# Shaping a nanobody against ribosomal protein bS20

A glutamate juts from a helix of bS20, a protein of the bacterial small ribosomal subunit, and three residues of our starting nanobody gather around it. Every structure and binding effect described here is inferred by computation, not measured.

Target sequence: MDRHAQQFKRERQDKKRRERNIAAMSKLRSAVKNVLASSKQDEAEKLYKDAVSIIDKAAGKGLIKKNTAARRKSRITRHLNSLA

Starting nanobody: QVQLVESGGGSVQAGGSLRLSCAASGSTSILRIMGWFRQAPGKEREGVAALLTGSGVTYYANSVKGRFTVSLDNAKNTVYLQMNSLKPEDTALYYCAARSRVVLDPFDEGNYQYWGQGTQVTVSA

In silico complex, binder last:
Amino acid sequence: MDRHAQQFKRERQDKKRRERNIAAMSKLRSAVKNVLASSKQDEAEKLYKDAVSIIDKAAGKGLIKKNTAARRKSRITRHLNSLA
Amino acid sequence: QVQLVESGGGSVQAGGSLRLSCAASGSTSILRIMGWFRQAPGKEREGVAALLTGSGVTYYANSVKGRFTVSLDNAKNTVYLQMNSLKPEDTALYYCAARSRVVLDPFDEGNYQYWGQGTQVTVSA
């Protein structure tokens, strides 16, 4: 059994996972930011549905805690409702 | 004050289609979300489809995705539910519902302010 090969495989997989998580977090932050920056109801509604989907997927993967996901969704929902 | 009136219910064979209408009247400009719920005999009322009125963005329950389409005619203040490939389990009393604020869960019936009286859909095997 090649212990060095197993260690290198684990390290490479860990790096790939970290890079995916960083990209996913960046995507999530941008989605939330775009909703909060929107000022027109029709535009905001489209961005909102996209943002909720991204947040829910991140929570389902364990990238963010359920409580964090709930807070993010509450914030963008309040913003959308303020545009009335 | 908003009033919702459903129509278009009826009896159809499995595999058939029906189109439900929900005419909204009164202060309809305040509405931000409209949806369809249904209640089968002996079951709890469940969400079917909903849309956001500013953009027409839609939501569907998994049990109806690909078969049902919700749409809005702003000129007529009427939301539609096109139901295709109907199954006996779609048999239910269908309700139109609406709310003046977007809610996180469009299928939580407790969040809706305005309700119609319902229209019966019966699907025969």
């Amino acid at each position: 059994m090649d212990r060095h090969a197993q260690q290198f495989k684990r390290e490479r997989q860990d790096k790939k996972r970290r890079e995916r998580n960083i990209a996913a977090m960046s995507k999530l932050r941008s989605a939330v930011k775009n909703v909060l920056a929107s000022s027109k109801q029709d535009e905001a509604e489209k961005l909102y549905k996209d943002a909720v989907s991204i947040i829910d997927k991140a929570a389902g993967k364990g990238l963010i805690k359920k409580n964090t996901a709930a807070r993010r969704k509450s914030r963008i929902t309040r913003h959308l409702n303020s545009l009335a | 004050q908003v009033q919702l009136v459903e129509s278009g219910g009826g009896s159809v064979q499995a595999g058939g289609s029906l189109r439900l209408s929900c005419a909204a009247s009164g202060s309809t400009s305040i509405l931000r979300i409209m949806g369809w719920f249904r209640q089968a005999p002996g079951k709890e009322r469940e969400g079917v489809a909903a849309l956001l009125t500013g953009s027409g963005v839609t939501y569907y329950a998994n049990s109806v995705k690909g078969r049902f389409t919700v749409s809005l005619d702003n000129a007529k203040n009427t939301v539609y539910l096109q139901m295709n490939s109907l199954k006996p389990e779609d048999t239910a009393l269908y309700y139109c519902a609406a709310r003046s604020r977007v809610v996180l869960d469009p299928f939580d019936e407790g969040n809706y302010q305005y309700w119609g009286q319902g229209t019966q859909v019966t699907v025969s095997a």

Numbering runs sequentially along each chain, not by an antibody scheme. The glutamate is the target's E45. The nanobody's CDR2 loop covers it and nearby D42, K46 and K49, while CDR3 reaches target Y48, K73, L80 and N81. All substitutions are in the nanobody, and each variant is built on, and compared with, the best design so far.

Variant 1. R32K changes a CDR1 arginine that grazes target Q41, E45 and A84. The substitution is predicted to compromise affinity. Lysine also brushes target L80, N81 and L83, but these faint contacts do not explain the loss.

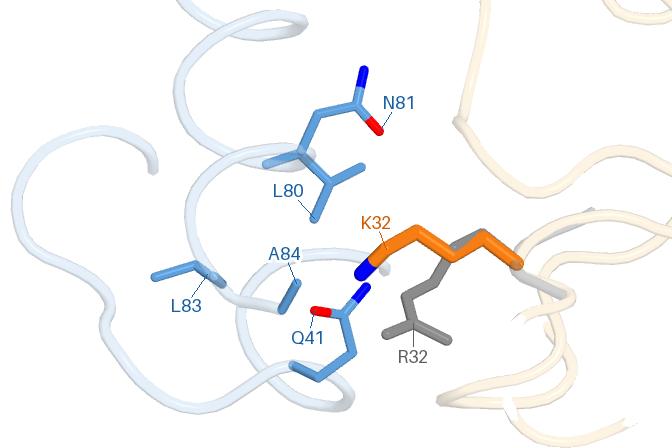
R32K, with the old side chain in gray, the new one in orange, and target Q41, L80, N81, L83 and A84 in blue. Here and below, any dashes link polar atoms that lie close in one sampled model; some don't hold up in repeat predictions, and the text doesn't count them.

Variant 2. R32Y replaces the same arginine, while V57S changes a CDR2 valine resting on target K46 and K49. The computed consequence for binding is a large loss. No reliable pose emerges. Serine may offer those lysine stems too little nonpolar surface, but either substitution could be responsible.

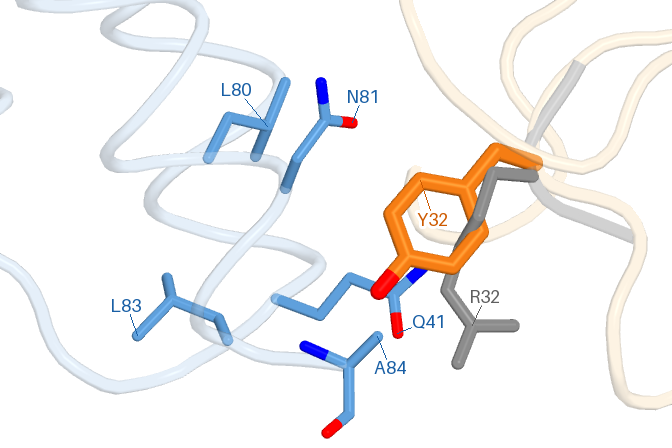
R32Y near target Q41, L80, N81, L83 and A84.

Variant 3. V57Y enlarges that valine, and R101T shortens a CDR3 arginine lying against target N81. In the model, this looks like a worse binder than the starting design. T101 still meets N81, whereas Y57 keeps target K49 and loses K46. The ring may fit poorly there, though its effect is not isolated.

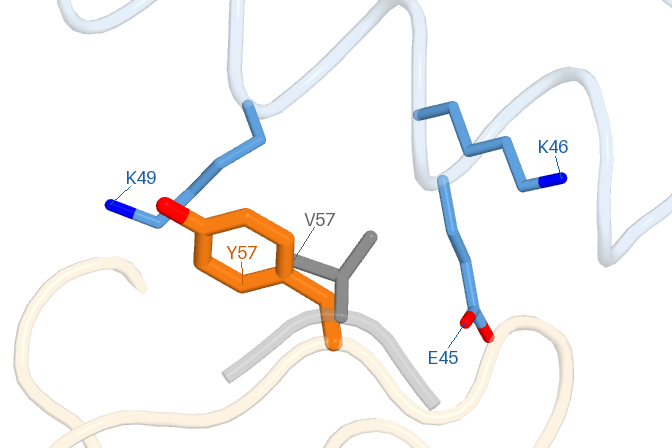
V57Y beside target E45, K46 and K49.

Variant 4. G54E alters a CDR2 glycine whose backbone hydrogen-bonds to target E45, and L104F alters a CDR3 leucine touching target K73. Together they severely compromise predicted affinity. F104 keeps K73 and adds a backbone hydrogen bond to target Y48, and binder R32 gains a salt bridge to E45. E54, however, meets target Q41 and E45 without the backbone bond. Placing one carboxylate beside another plausibly outweighs the gains.

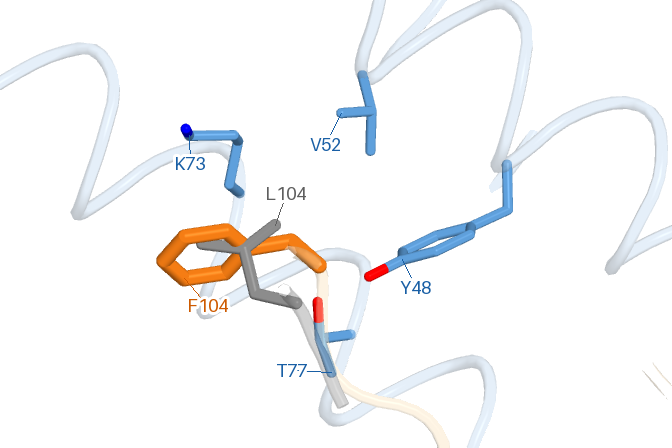
L104F among target Y48, V52, K73 and T77.

Variant 5. S55W replaces a CDR2 serine that touches target D42 and K46 and hydrogen-bonds to E45 through both backbone and side chain. It comes with R101L, beside target N81. The predicted result for complex formation is a large loss. The model cannot place this nanobody with confidence, so crowding by tryptophan is only a guess.

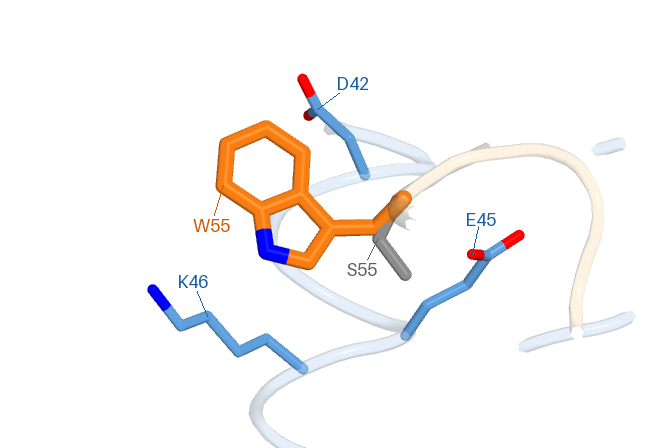
S55W with target D42, E45 and K46.

Variant 6. L52M changes a CDR2 leucine against target E45, and L104W changes the leucine against target K73. This looks like a better binder in the model, and both substitutions carry forward. M52 now reaches target Y48 as well. W104 spreads across target V52, K73 and S74 and makes a backbone hydrogen bond to Y48. Its broad indole ring probably helps by spanning two helices, although methionine may share the credit.

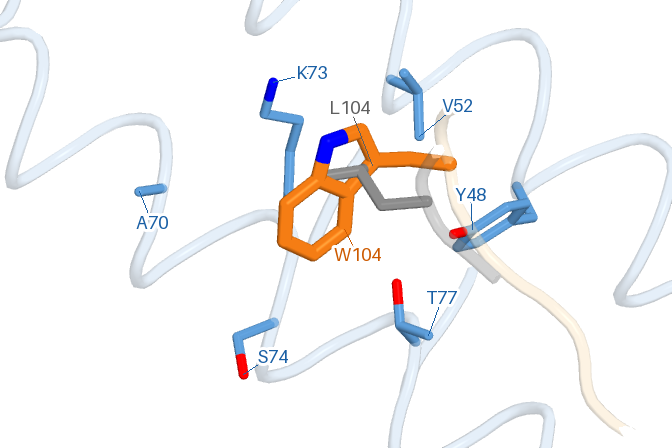
L104W among target Y48, V52, A70, K73, S74 and T77.

Variant 7. V57L lengthens the valine on target K46 and K49, and T58R replaces a CDR2 threonine with a backbone hydrogen bond to K49. The pair sharply compromises predicted affinity. Both positions keep their contacts, but binder G54 loses its backbone bond to target E45. The loop may have shifted, and arginine's positive charge may sit badly near the target's lysines.

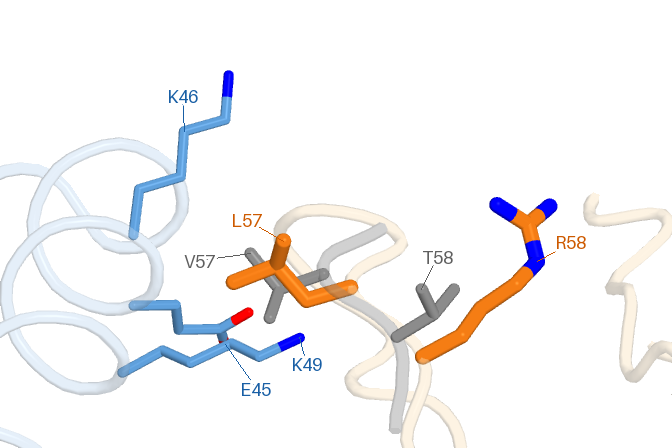
V57L and T58R alongside target E45, K46 and K49.

Variant 8. M52L restores leucine where methionine touches target E45 and Y48. G54K replaces the glycine bonded to E45, and V103M changes a CDR3 valine that skims target Y48 and T77. The computed consequence for binding is a gain, and all three are kept. K54 retains the backbone bond and lies against target Q41 and E45. L52 gives up Y48, M103 stays peripheral, and binder R32 loses a hydrogen bond to the backbone of target L80. Extra packing at 54 is a plausible cause, but not an isolated one.

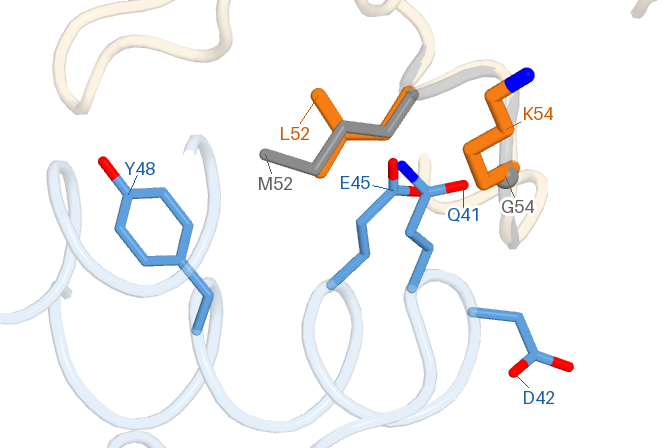
G54K and M52L near target Q41, D42, E45 and Y48.

Variant 9. V102Y changes a CDR3 valine that touches target Y48 and L80 and has a backbone hydrogen bond to N81. The substitution boosts predicted affinity and joins the best design so far. Y102 keeps that bond, leaves Y48, sits against target E45, L80 and N81, and hydrogen-bonds to E45. Binder K54 gains target D42, binder V57 moves from target K46 to E45, and binder R32 loses a salt bridge to E45. Tyrosine's length probably lets it link the two sides of the site.

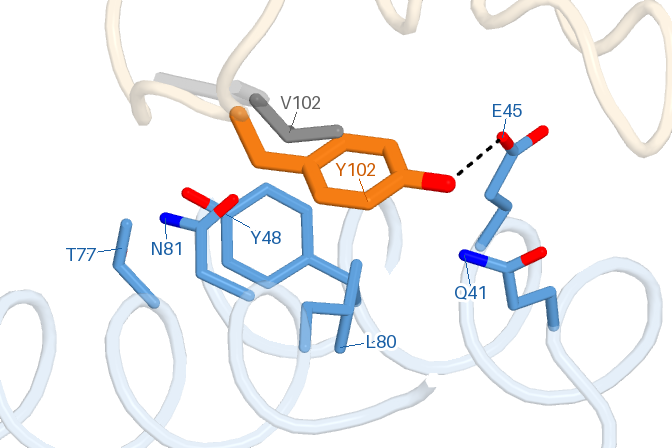
V102Y among target Q41, E45, Y48, T77, L80 and N81.

Variant 10. Y59W swaps the CDR2 ring lying on target K49. The predicted effect on binding is essentially none, so tyrosine stays. W59 covers the same lysine, while binder V57 slips from target E45 back to K46. Either ring seems sufficient for the lysine's hydrocarbon stem.

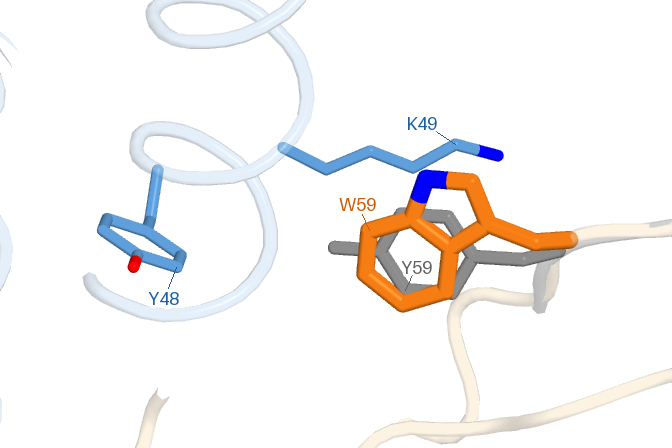
Y59W beside target Y48 and K49.

Variant 11. Y59E, Y102K and W104Q replace three aromatics, which respectively cover target K49, link target E45 to N81, and lie across target V52, K73 and S74. The modelled variant looks like a far worse binder, with no dependable pose. Losing so much flat packing surface is the likely cause, though the blame cannot be divided.

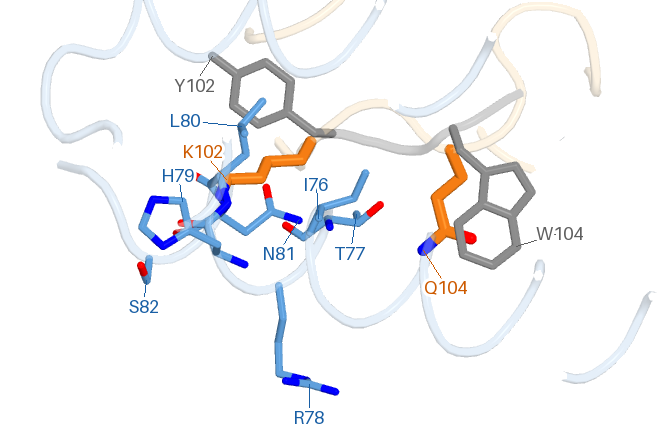
W104Q and Y102K laid onto the earlier design's pose, with target residues I76 through S82.

Variant 12. S55R replaces the serine bonded twice to target E45, and M103I changes the methionine skimming target Y48 and T77. The pair compromises predicted affinity. R55 keeps its packing and backbone bond but loses the side-chain bond, while I103 remains marginal. New contacts elsewhere, including a backbone bond from binder T53 to E45, do not rescue it. The contacts leave the cause unclear.

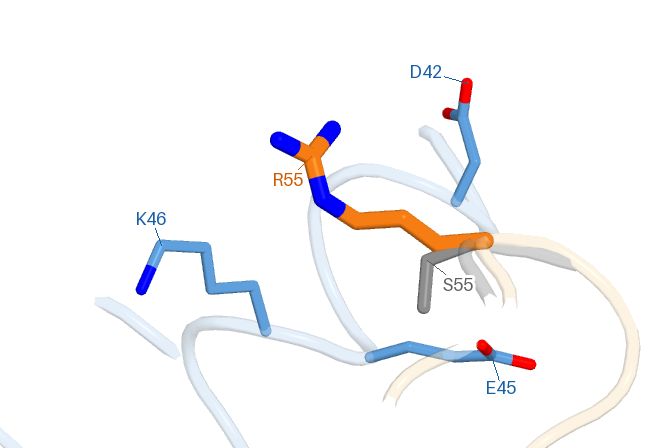
S55R with target D42, E45 and K46.

Variant 13. R32I removes the arginine that now lightly touches target Q41 and E45. The computed consequence for binding is no real difference, and arginine stays. I32 only grazes Q41. Binder Y102 gains a hydrogen bond to Q41, while binder K54 and V57 let go of target D42 and E45, respectively. A positive charge at 32 appears dispensable in this design.

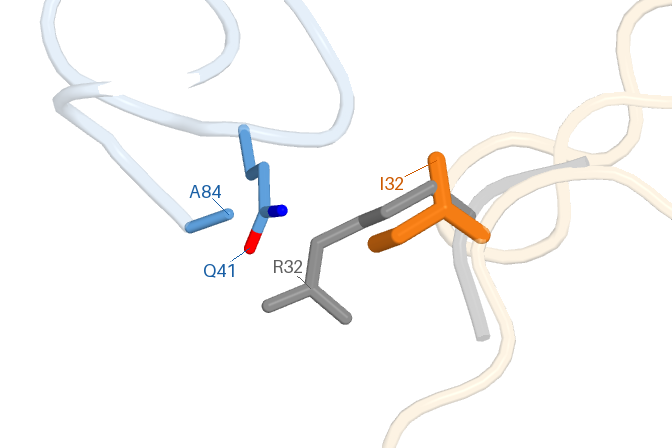
R32I near target Q41 and A84.

Variant 14. Y102H changes the tyrosine spanning target E45, L80 and N81. In the model, this looks like a worse binder than the best design so far. Histidine keeps the hydrogen bonds and adds another to N81, but no longer packs against it. Binder K54 and V57 again lose target D42 and E45. The larger ring's fit may matter more than an extra hydrogen bond.

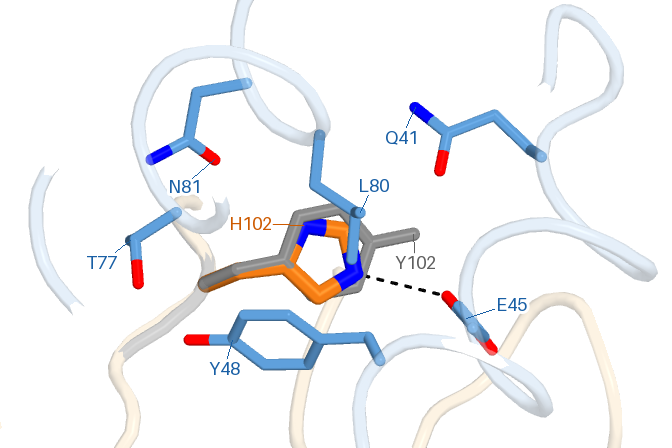
Y102H among target Q41, E45, Y48, T77, L80 and N81.

Variant 15. S55T adds a methyl group to the serine nestled among target D42, E45 and K46. The substitution is predicted to compromise affinity. Threonine preserves all of serine's contacts, while binder Y102 gains target Q41 and binder V57 loses E45. Branching next to the backbone might strain the loop, but the contacts offer no clear explanation.

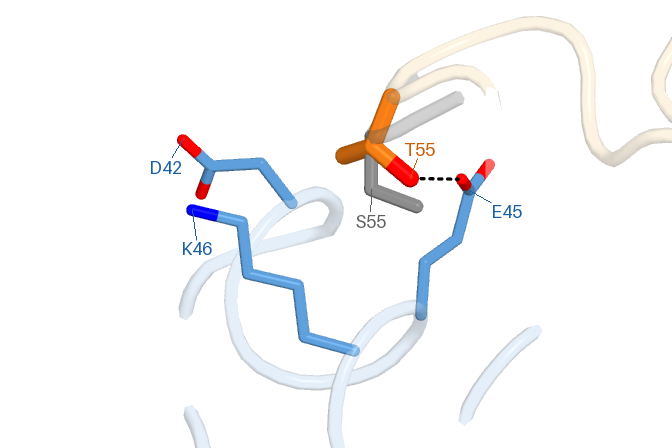
S55T with target D42, E45 and K46.

Variant 16. L52K replaces the leucine against target E45, and Y102N replaces the tyrosine bonded to that same glutamate. The predicted result for complex formation is a large loss. Without a trustworthy pose, we can only infer that the site misses the leucine's nonpolar surface, the tyrosine's reach, or both.

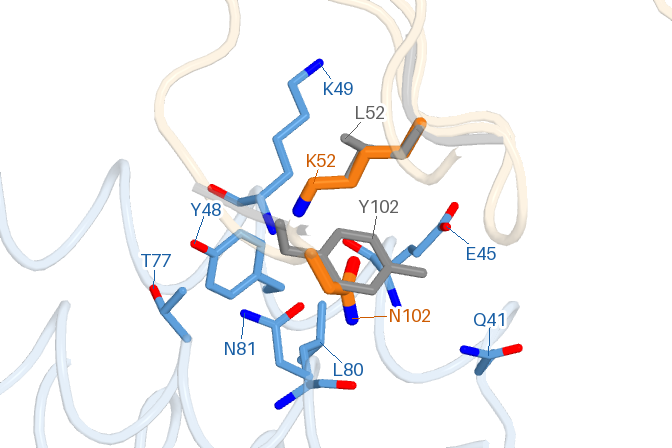
Y102N and L52K laid onto the earlier design's pose, near target E45, Y48, L80 and N81.

Variant 17. S55K puts a long, positive side chain in place of the serine bonded to target E45. The modelled variant looks like neither a better nor a worse binder, so serine stays. K55 keeps target D42, E45 and the backbone bond, but loses K46 and the side-chain bond. Binder T53 gains a backbone bond to E45, and binder V57 picks up K46. Serine's hydroxyl thus seems replaceable.

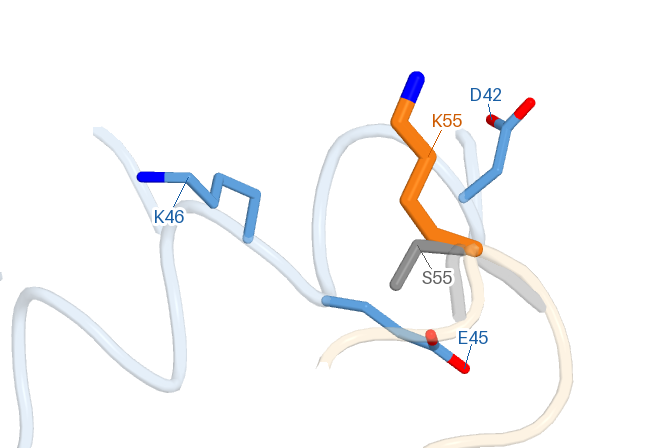
S55K with target D42, E45 and K46.

Variant 18. K54Q neutralizes the lysine lying against target Q41, D42 and E45. The substitution spares predicted affinity without improving it, and lysine is retained. Glutamine loses D42 but keeps the other contacts, including the backbone bond to E45. This suggests that position 54 does not need a positive charge.

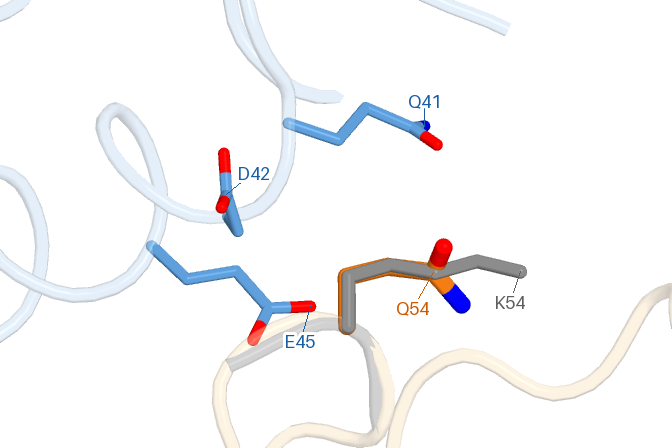
K54Q beside target Q41, D42 and E45.

Variant 19. T53P changes a CDR2 threonine that brushes target E45, W104F shrinks the ring on target V52, K73 and S74, and F107Y alters a CDR3 residue with no lasting target contact. The computed consequence for binding is a loss. Neither P53 nor Y107 steadily touches the target, and F104 loses S74. Binder K54 loses target D42 and its backbone bond to E45. Proline may distort CDR2, and the smaller ring at 104 may also contribute.

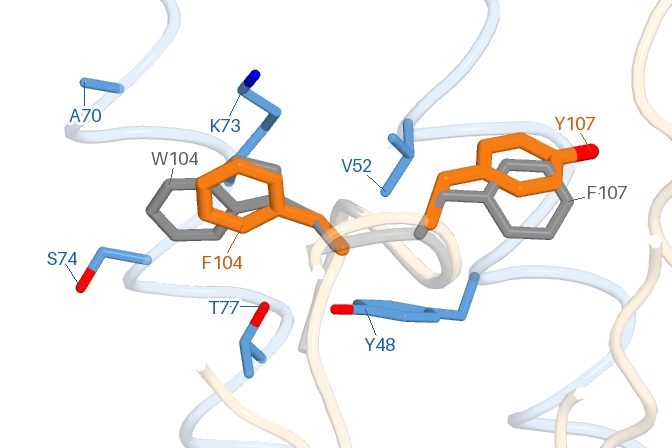
W104F and F107Y with target Y48, V52, A70, K73, S74 and T77.

The best design overall is variant 9, which differs from the start by G54K, V102Y, V103M and L104W. It is predicted to bind far better than the starting nanobody, and its interface is modelled with confidence.

Final nanobody: QVQLVESGGGSVQAGGSLRLSCAASGSTSILRIMGWFRQAPGKEREGVAALLTKSGVTYYANSVKGRFTVSLDNAKNTVYLQMNSLKPEDTALYYCAARSRYMWDPFDEGNYQYWGQGTQVTVSA

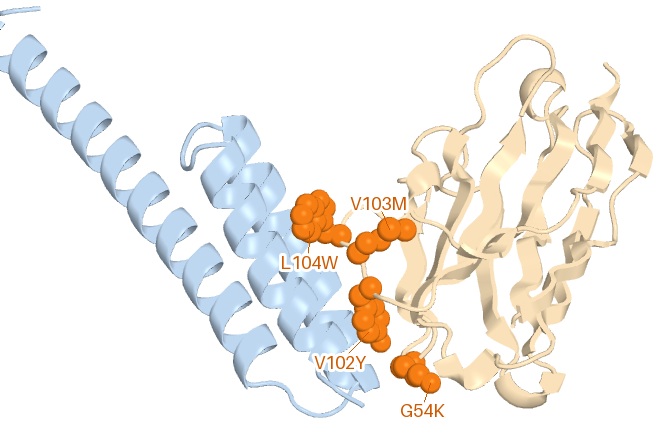
The final complex, with the target in pale blue, the nanobody in pale orange, and side chains that differ from the start as orange spheres.

So what does bS20 want from a binder? The predictions favor surrounding target E45, with leucine packing from binder position 52, backbone hydrogen bonds from 54 and 55, and a tyrosine at 102 that also reaches target L80 and N81. That tyrosine is the only gain traced to a single substitution. Position 54 accepts lysine or glutamine, and 55 accepts serine or lysine. Target K49 is well served by valine at 57, the backbone of 58, and tyrosine or tryptophan at 59. At 104, the favored designs carry tryptophan across target V52, K73 and S74.

The predictions argue against threonine at 55, histidine at 102 and, at least in the starting design, lysine at 32. More tentatively, because these substitutions come in combinations, they discourage an acid at 54, proline at 53, replacing the valine at 57, and trading the interface's aromatic rings for flexible polar side chains.